The target is the copper chaperone CopZ from Mycobacterium.

Target sequence: MTTTILTLPGISSQMCKPAIEGIVAAIEGVAAVDVDVPAKTVTIIHRDNAARLVEAIEEEGFHVADTKMTANSTEVAIELSDYAI

Starting nanobody, numbered sequentially along the chain: QVQLQESGGGLVQPGSSLRLSCAASGFTFSKRFMHWVRQAPGKGPEWVSSINGKGNYINYATSVKGRFSISRDNPSKTLYLQMNSLRPEDSAVYYCARLRAGGGDDSDLSPFYRGQGTQVTVSS

Backbone model:
Amino acid sequence: MTTTILTLPGISSQMCKPAIEGIVAAIEGVAAVDVDVPAKTVTIIHRDNAARLVEAIEEEGFHVADTKMTANSTEVAIELSDYAI
Amino acid sequence: QVQLQESGGGLVQPGSSLRLSCAASGFTFSKRFMHWVRQAPGKGPEWVSSINGKGNYINYATSVKGRFSISRDNPSKTLYLQMNSLRPEDSAVYYCARLRAGGGDDSDLSPFYRGQGTQVTVSS
Repeated sequence: MTTTILTLPGISSQMCKPAIEGIVAAIEGVAAVDVDVPAKTVTIIHRDNAARLVEAIEEEGFHVADTKMTANSTEVAIELSDYAI
Repeated sequence: QVQLQESGGGLVQPGSSLRLSCAASGFTFSKRFMHWVRQAPGKGPEWVSSINGKGNYINYATSVKGRFSISRDNPSKTLYLQMNSLRPEDSAVYYCARLRAGGGDDSDLSPFYRGQGTQVTVSS
């Protein structure tokens, strides 16, 4: 499992959260997704390469300005489980 | 230019059903997630449901799950919302919507391309 954090400057309101989470959750291999509207980030726990995530988000019209990827480590897994939705 | 037109709203009694329709043009409808959002007088907008381009991924707000059904017909570029067991709290203007990156602020429907909306009023 990989944790990927994408920065989407186009996130503009709380209504983006359920809509973007739906877009990401529809991608095969995604186990969890959380959108942070004030931070303009999408945190994704997934299998496989992150390229498909970025492509799907950009197909829906959102520019991806930054990508952080972390292998599923104890540190990352603990942090994400504390914020699991 | 993106155009969305909602229809099918009306004044109905609690427990009734309504089916909303939305005609879409100006974009590749079959490739885009589509959404229903609603706004009651004096309240902020509320997301209702989403459906992916193929129609094989669907999600609902907890307040409507089990009562509302979203669908789409890609050949006719039409989005639907079947609303069953309507309640007074479902009264709102309903908007057919597509996400728009870099829209307005948090206080309105500006993160979406949307139509003029269709009024649904549920009252006894």

All structures and binding effects described here are computed, not measured.

The first step makes F33K in the binder's CDR1. Phe33 rests against the target's Gly22, Ile23, Ala26 and Glu60, and its backbone hydrogen-bonds to Glu60. The variant is predicted to bind far more weakly, so the starting design remains the running best. No reliable complex emerges. Although lysine could in principle pair with Glu60, it probably suits the neighboring nonpolar patch poorly.

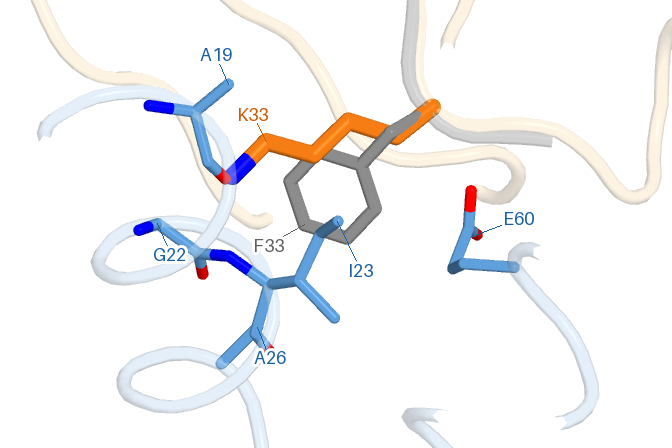
F33K overlaid on the earlier pose, with the old side chain gray, the new one orange, and target residues Ala19, Gly22, Ile23, Ala26 and Glu60 blue. In every panel, a dashed line is a polar contact in that particular model; the discussion ignores those that don't recur across predictions.

The next step is R32F+A101I. The binder's Arg32 lies against target Glu60, forming a salt bridge with it and a hydrogen bond to its backbone, while Ala101 in CDR3 touches target Phe62. Predicted binding is greatly reduced, and the pair is dropped. The variant cannot be placed with confidence. Losing the charge pair, crowding Phe62 with a branched side chain, or both could be responsible.

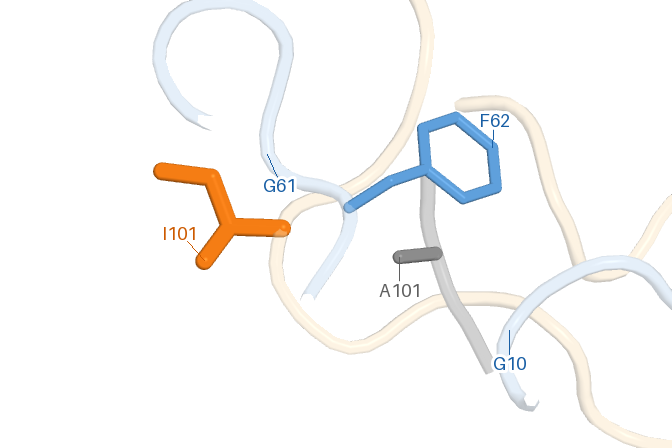
A101I overlaid on the earlier pose, beside target Gly10, Gly61 and Phe62.

D106Q neutralizes a CDR3 aspartate that has no lasting contact with the target. Predicted binding is essentially unchanged, and the running best keeps Asp106. Glutamine finds no steady partner either, which suggests that this charge matters little.

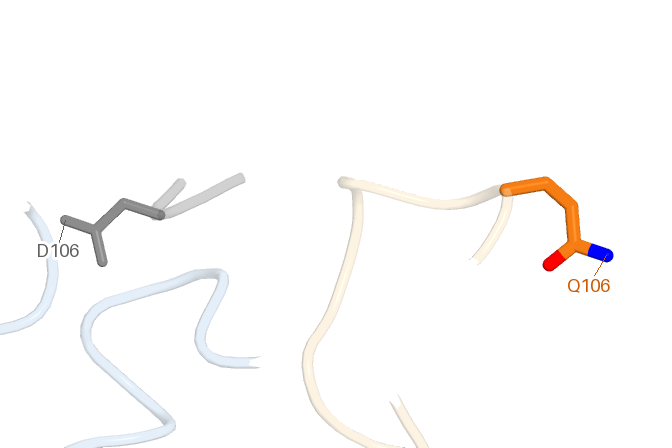
D106Q, with the old binder overlaid on the new pose and no target residue close enough to draw.

F33I+L99P changes both Phe33, on the target patch around Ile23, and CDR3's Leu99, which contacts target Ala19 and Phe62. The result is a large predicted loss, and neither mutation is kept. There is no dependable pose to inspect. Isoleucine lacks a flat ring and proline may distort the loop, but their effects cannot be separated.

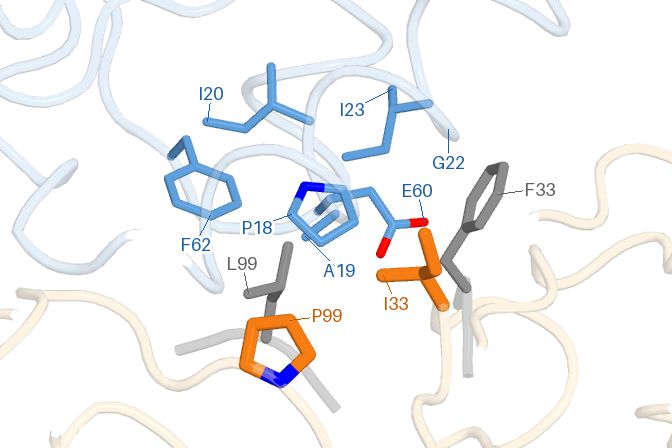
F33I+L99P among target residues including Ala19, Ile23, Glu60 and Phe62.

A101G removes the binder methyl group that sits against target Phe62. This design is predicted to bind more tightly and becomes the running best. Gly101 only grazes target Gly10, Gly61 and Phe62, so added packing does not explain the gain. Glycine allows backbone angles that alanine disfavors, and may let CDR3 settle more comfortably beside these target loops.

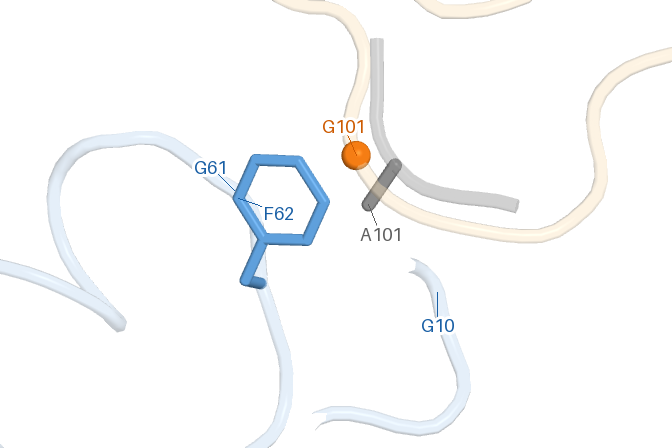
A101G next to target Gly10, Gly61 and Phe62.

L99F+P111Y puts two aromatic rings into CDR3, where Leu99 meets target Ala19 and Phe62 and Pro111 meets target Cys16. The variant is a poorer predicted binder and is set aside. Phe99 adds contact with target Ile23, while Tyr111 reaches target Gly10 and Phe62 and hydrogen-bonds to the Gly10 backbone. Binder Gly102 gains a backbone hydrogen bond to target Gly61, but binder Phe112 loses its contact with target Ala19. The larger rings may displace packing that is worth more than the contacts they add.

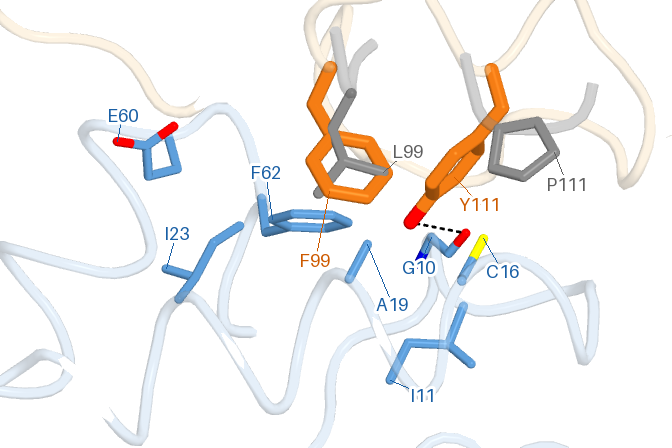
L99F+P111Y with target residues including Gly10, Cys16, Ala19, Ile23 and Phe62.

F33H substitutes a smaller, polar ring for the phenylalanine covering target Gly22, Ile23, Ala26 and Glu60. Predicted binding stays about the same, so the running best does not change. His33 retains the contacts with Ile23 and Glu60 and adds a side-chain hydrogen bond to Glu60, while giving up Gly22 and Ala26. The new bond seems to offset the lost packing.

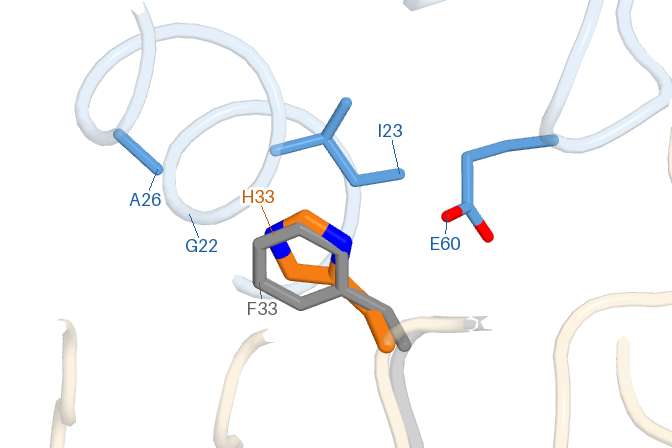
F33H facing target Gly22, Ile23, Ala26 and Glu60.

F33H+Y57F pairs that mutation with one in CDR2, where Tyr57 lies along the target's helical Gly22, Ala25 and Ala26. Predicted binding is improved, and both mutations join Gly101 in the running best. His33 again bonds to Glu60, and Phe57 covers Ala25 and Ala26. Since F33H alone is neutral, Y57F appears to make the difference, at least alongside His33. A ring without a hydroxyl may better suit these small nonpolar residues.

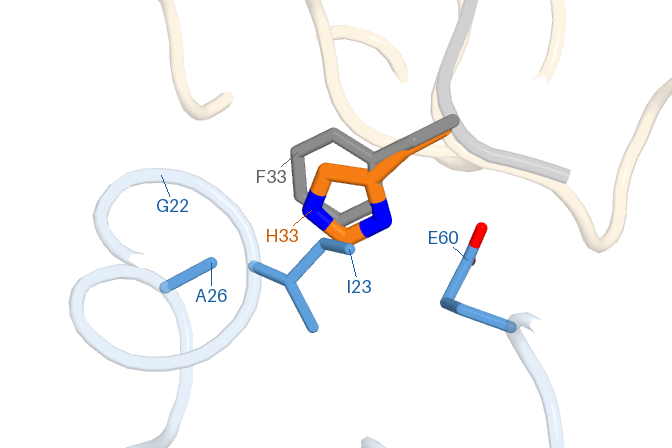
The F33H mutation of this pair, with target Gly22, Ile23, Ala26 and Glu60.

R32Y replaces the arginine that holds target Glu60 through a salt bridge, a hydrogen bond and packing. The predicted loss is large, and Arg32 stays. Tyr32 still leans on Glu60 but makes neither polar interaction, and binder His33 stops packing against that glutamate. This lone mutation suggests that bulk cannot replace arginine's charge and hydrogen bonding.

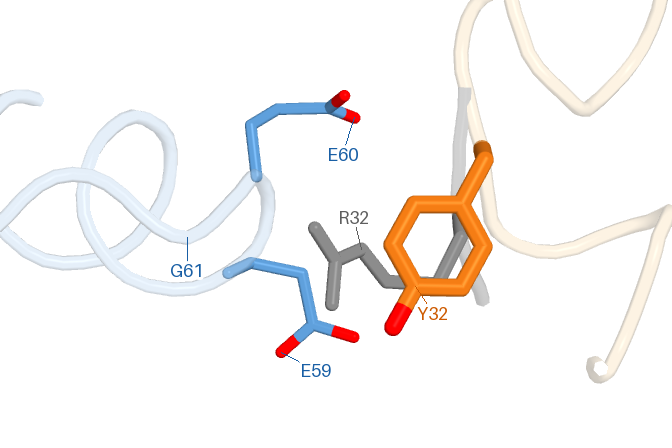
R32Y beside target Glu59, Glu60 and Gly61.

The following step is F57I+F112W. Binder Phe57 contacts target Ala25 and Ala26, and Phe112 in CDR3 contacts target Met15 and Ala19. The variant is predicted to bind much more weakly and is discarded. Its placement is uncertain. Isoleucine may cover the helix less well, or tryptophan may be too large for its site.

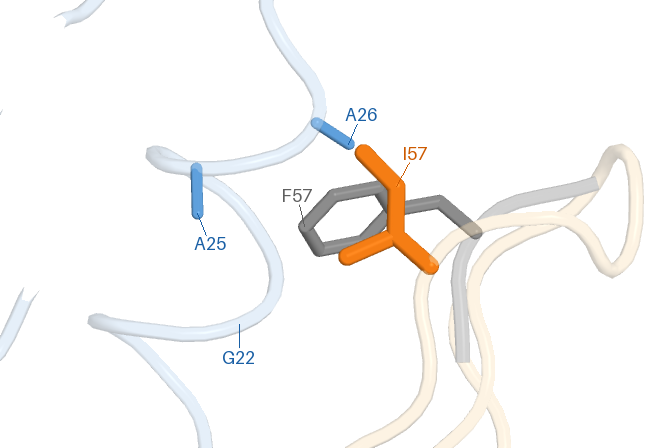
F57I near target Gly22, Ala25 and Ala26.

H33F+G101A restores two starting residues. In the running best, His33 engages target Ile23 and Glu60, while Gly101 brushes target Gly10, Glu60, Gly61 and Phe62. Predicted binding is sharply reduced, so His33 and Gly101 remain. Phe33 recovers Gly22 and Ala26 but lacks the side-chain bond to Glu60. Ala101 presses on Phe62 again, and binder Gly102 regains a backbone hydrogen bond to target Gly10. The earlier single mutations point toward losing glycine as a cost, though this step does not isolate it.

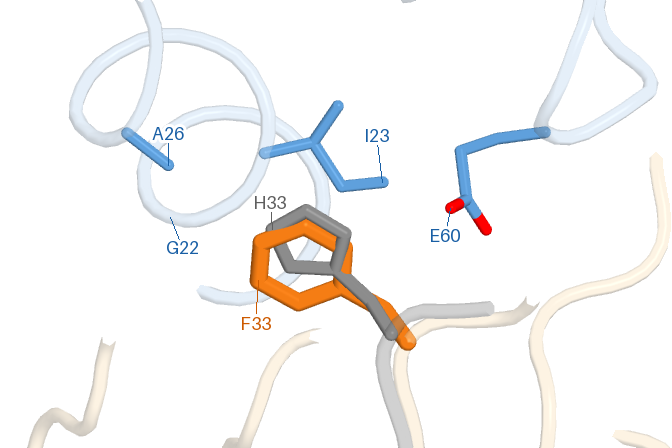
H33F against target Gly22, Ile23, Ala26 and Glu60.

I58T alters a CDR2 residue that makes no consistent target contact. It yields a better predicted binder, which becomes the running best. Thr58 has no steady contact either, but its neighbor Phe57 now reaches target Gly22. The benefit may be indirect, arising from a small shift in how CDR2 presents that ring.

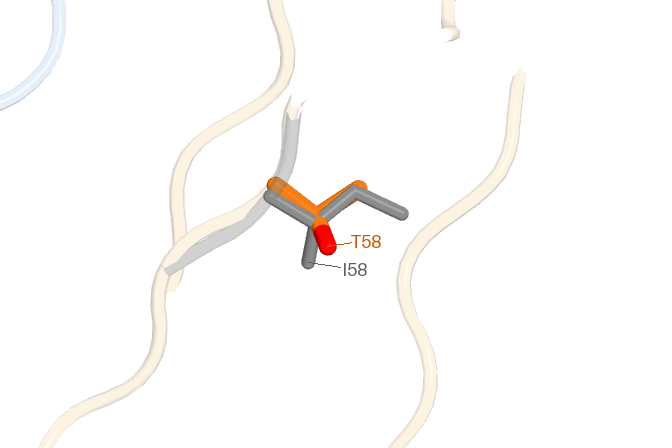
I58T, with no target residue near enough to show.

H33Y enlarges the binder ring that sits against target Ile23 and Glu60. This is a far poorer predicted binder, and histidine is retained. No convincing pose is found. Because both phenylalanine and histidine are accommodated here, tyrosine's projecting hydroxyl may lack room or a suitable partner.

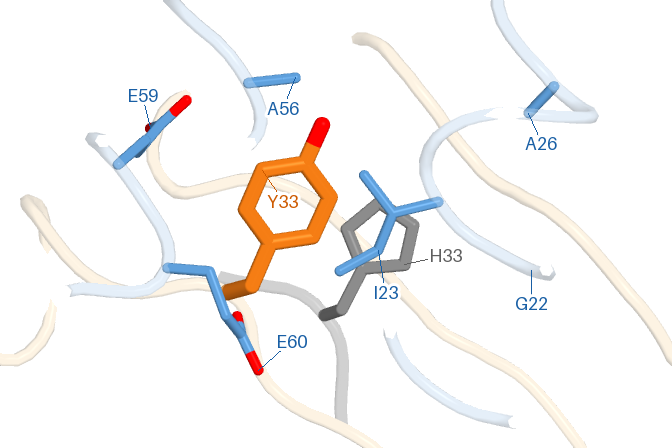
H33Y amid target residues including Ile23, Ala26, Glu59 and Glu60.

R32Q+G102F+D108K changes CDR1 and CDR3 together. Arg32 pairs with target Glu60, Gly102 skims target Gly10, Gly61 and Phe62, and binder Asp108 has no stable contact. Predicted binding falls steeply, and none of the mutations is carried forward. Without a trustworthy pose, the cause is unclear. Losing the salt bridge would fit the R32Y result, but bulk at 102 or charge reversal at 108 could also contribute.

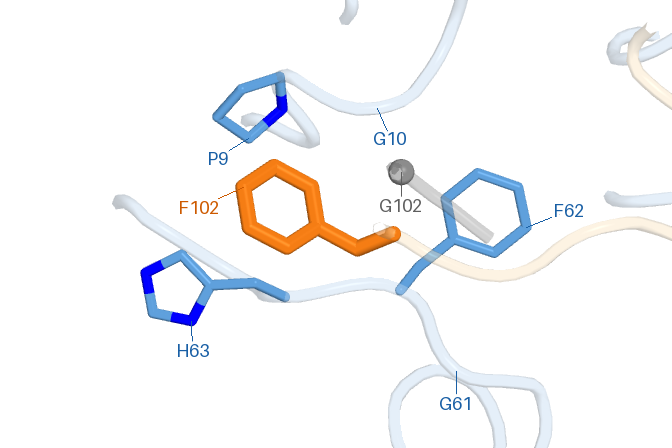
G102F near target Pro9, Gly10, Gly61, Phe62 and His63.

N56S+G104D+S107D changes one CDR2 residue and two in CDR3, none in steady contact with the target. The outcome is a predicted gain, and all three enter the running best. Ser56 remains without a partner, while Asp104 and Asp107 lightly touch target Ser12 and Ser13, respectively. Nearby, binder Asp105 gains a salt bridge to target Lys40, and the backbone of binder Asp108 hydrogen-bonds to Ser13. The mutations may reposition CDR3 so that existing residues engage, although none can be credited individually.

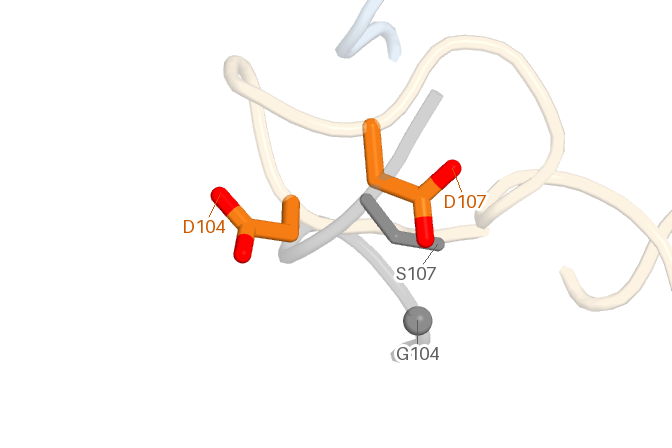
G104D+S107D, with the old binder overlaid on the new pose and no target residue close enough to draw.

R32N+F112M replaces the arginine, which now bonds to the backbones of target Glu59 and Glu60 as well as forming its salt bridge, and the ring on target Met15 and Ala19. The variant is predicted to bind far more weakly, leaving the running best in place. Its binding geometry is unresolved. Asparagine is probably too short to mimic arginine and lacks its charge, while flexible methionine may pack less well than phenylalanine.

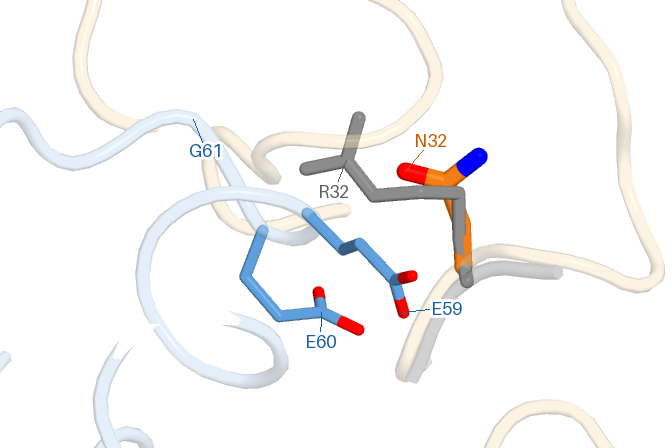
R32N overlaid on the earlier pose, beside target Glu59, Glu60 and Gly61.

The best design overall carries F33H+N56S+Y57F+I58T+A101G+G104D+S107D. It is predicted to bind far more tightly than the starting nanobody, and its interface is modelled with confidence.

Final sequence: QVQLQESGGGLVQPGSSLRLSCAASGFTFSKRHMHWVRQAPGKGPEWVSSINGKGSFTNYATSVKGRFSISRDNPSKTLYLQMNSLRPEDSAVYYCARLRGGGDDDDDLSPFYRGQGTQVTVSS

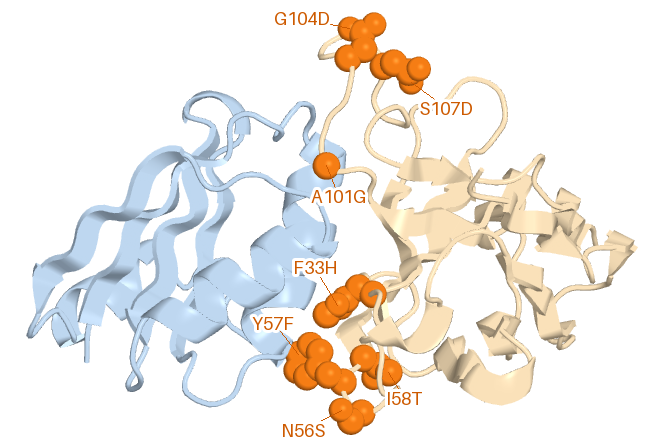
The whole final complex, with the target pale blue, the binder pale orange, and side chains that differ from the start as orange spheres.

Against CopZ, the predictions favor a binder that holds target Glu60 with a long, positive arginine at 32 and a compact ring at 33. Histidine offers an extra hydrogen bond there, though it performs like phenylalanine when compared alone.

They also favor nonpolar cover for the target's helical surface: Phe57 on target Ala25 and Ala26, Leu99 between target Ala19 and the loop residue Phe62, Pro111 on target Cys16, and Phe112 on target Met15 and Ala19. The binder's His35 meets Ala19, its Val37 and Pro45 meet Met15, and its Trp47 meets Pro18, but no step tests these positions. Glycine is preferred at binder position 101 and threonine at 58. Ser56, Asp104 and Asp107 are favored as a set, accompanied by polar links from CDR3 to target Lys40 and Ser13.

The predictions disfavor every tested design lacking Arg32, as well as lysine or tyrosine at 33. Larger aromatic residues in CDR3 also fare poorly, although they appear only in combinations, and extra contacts do not by themselves improve predicted binding.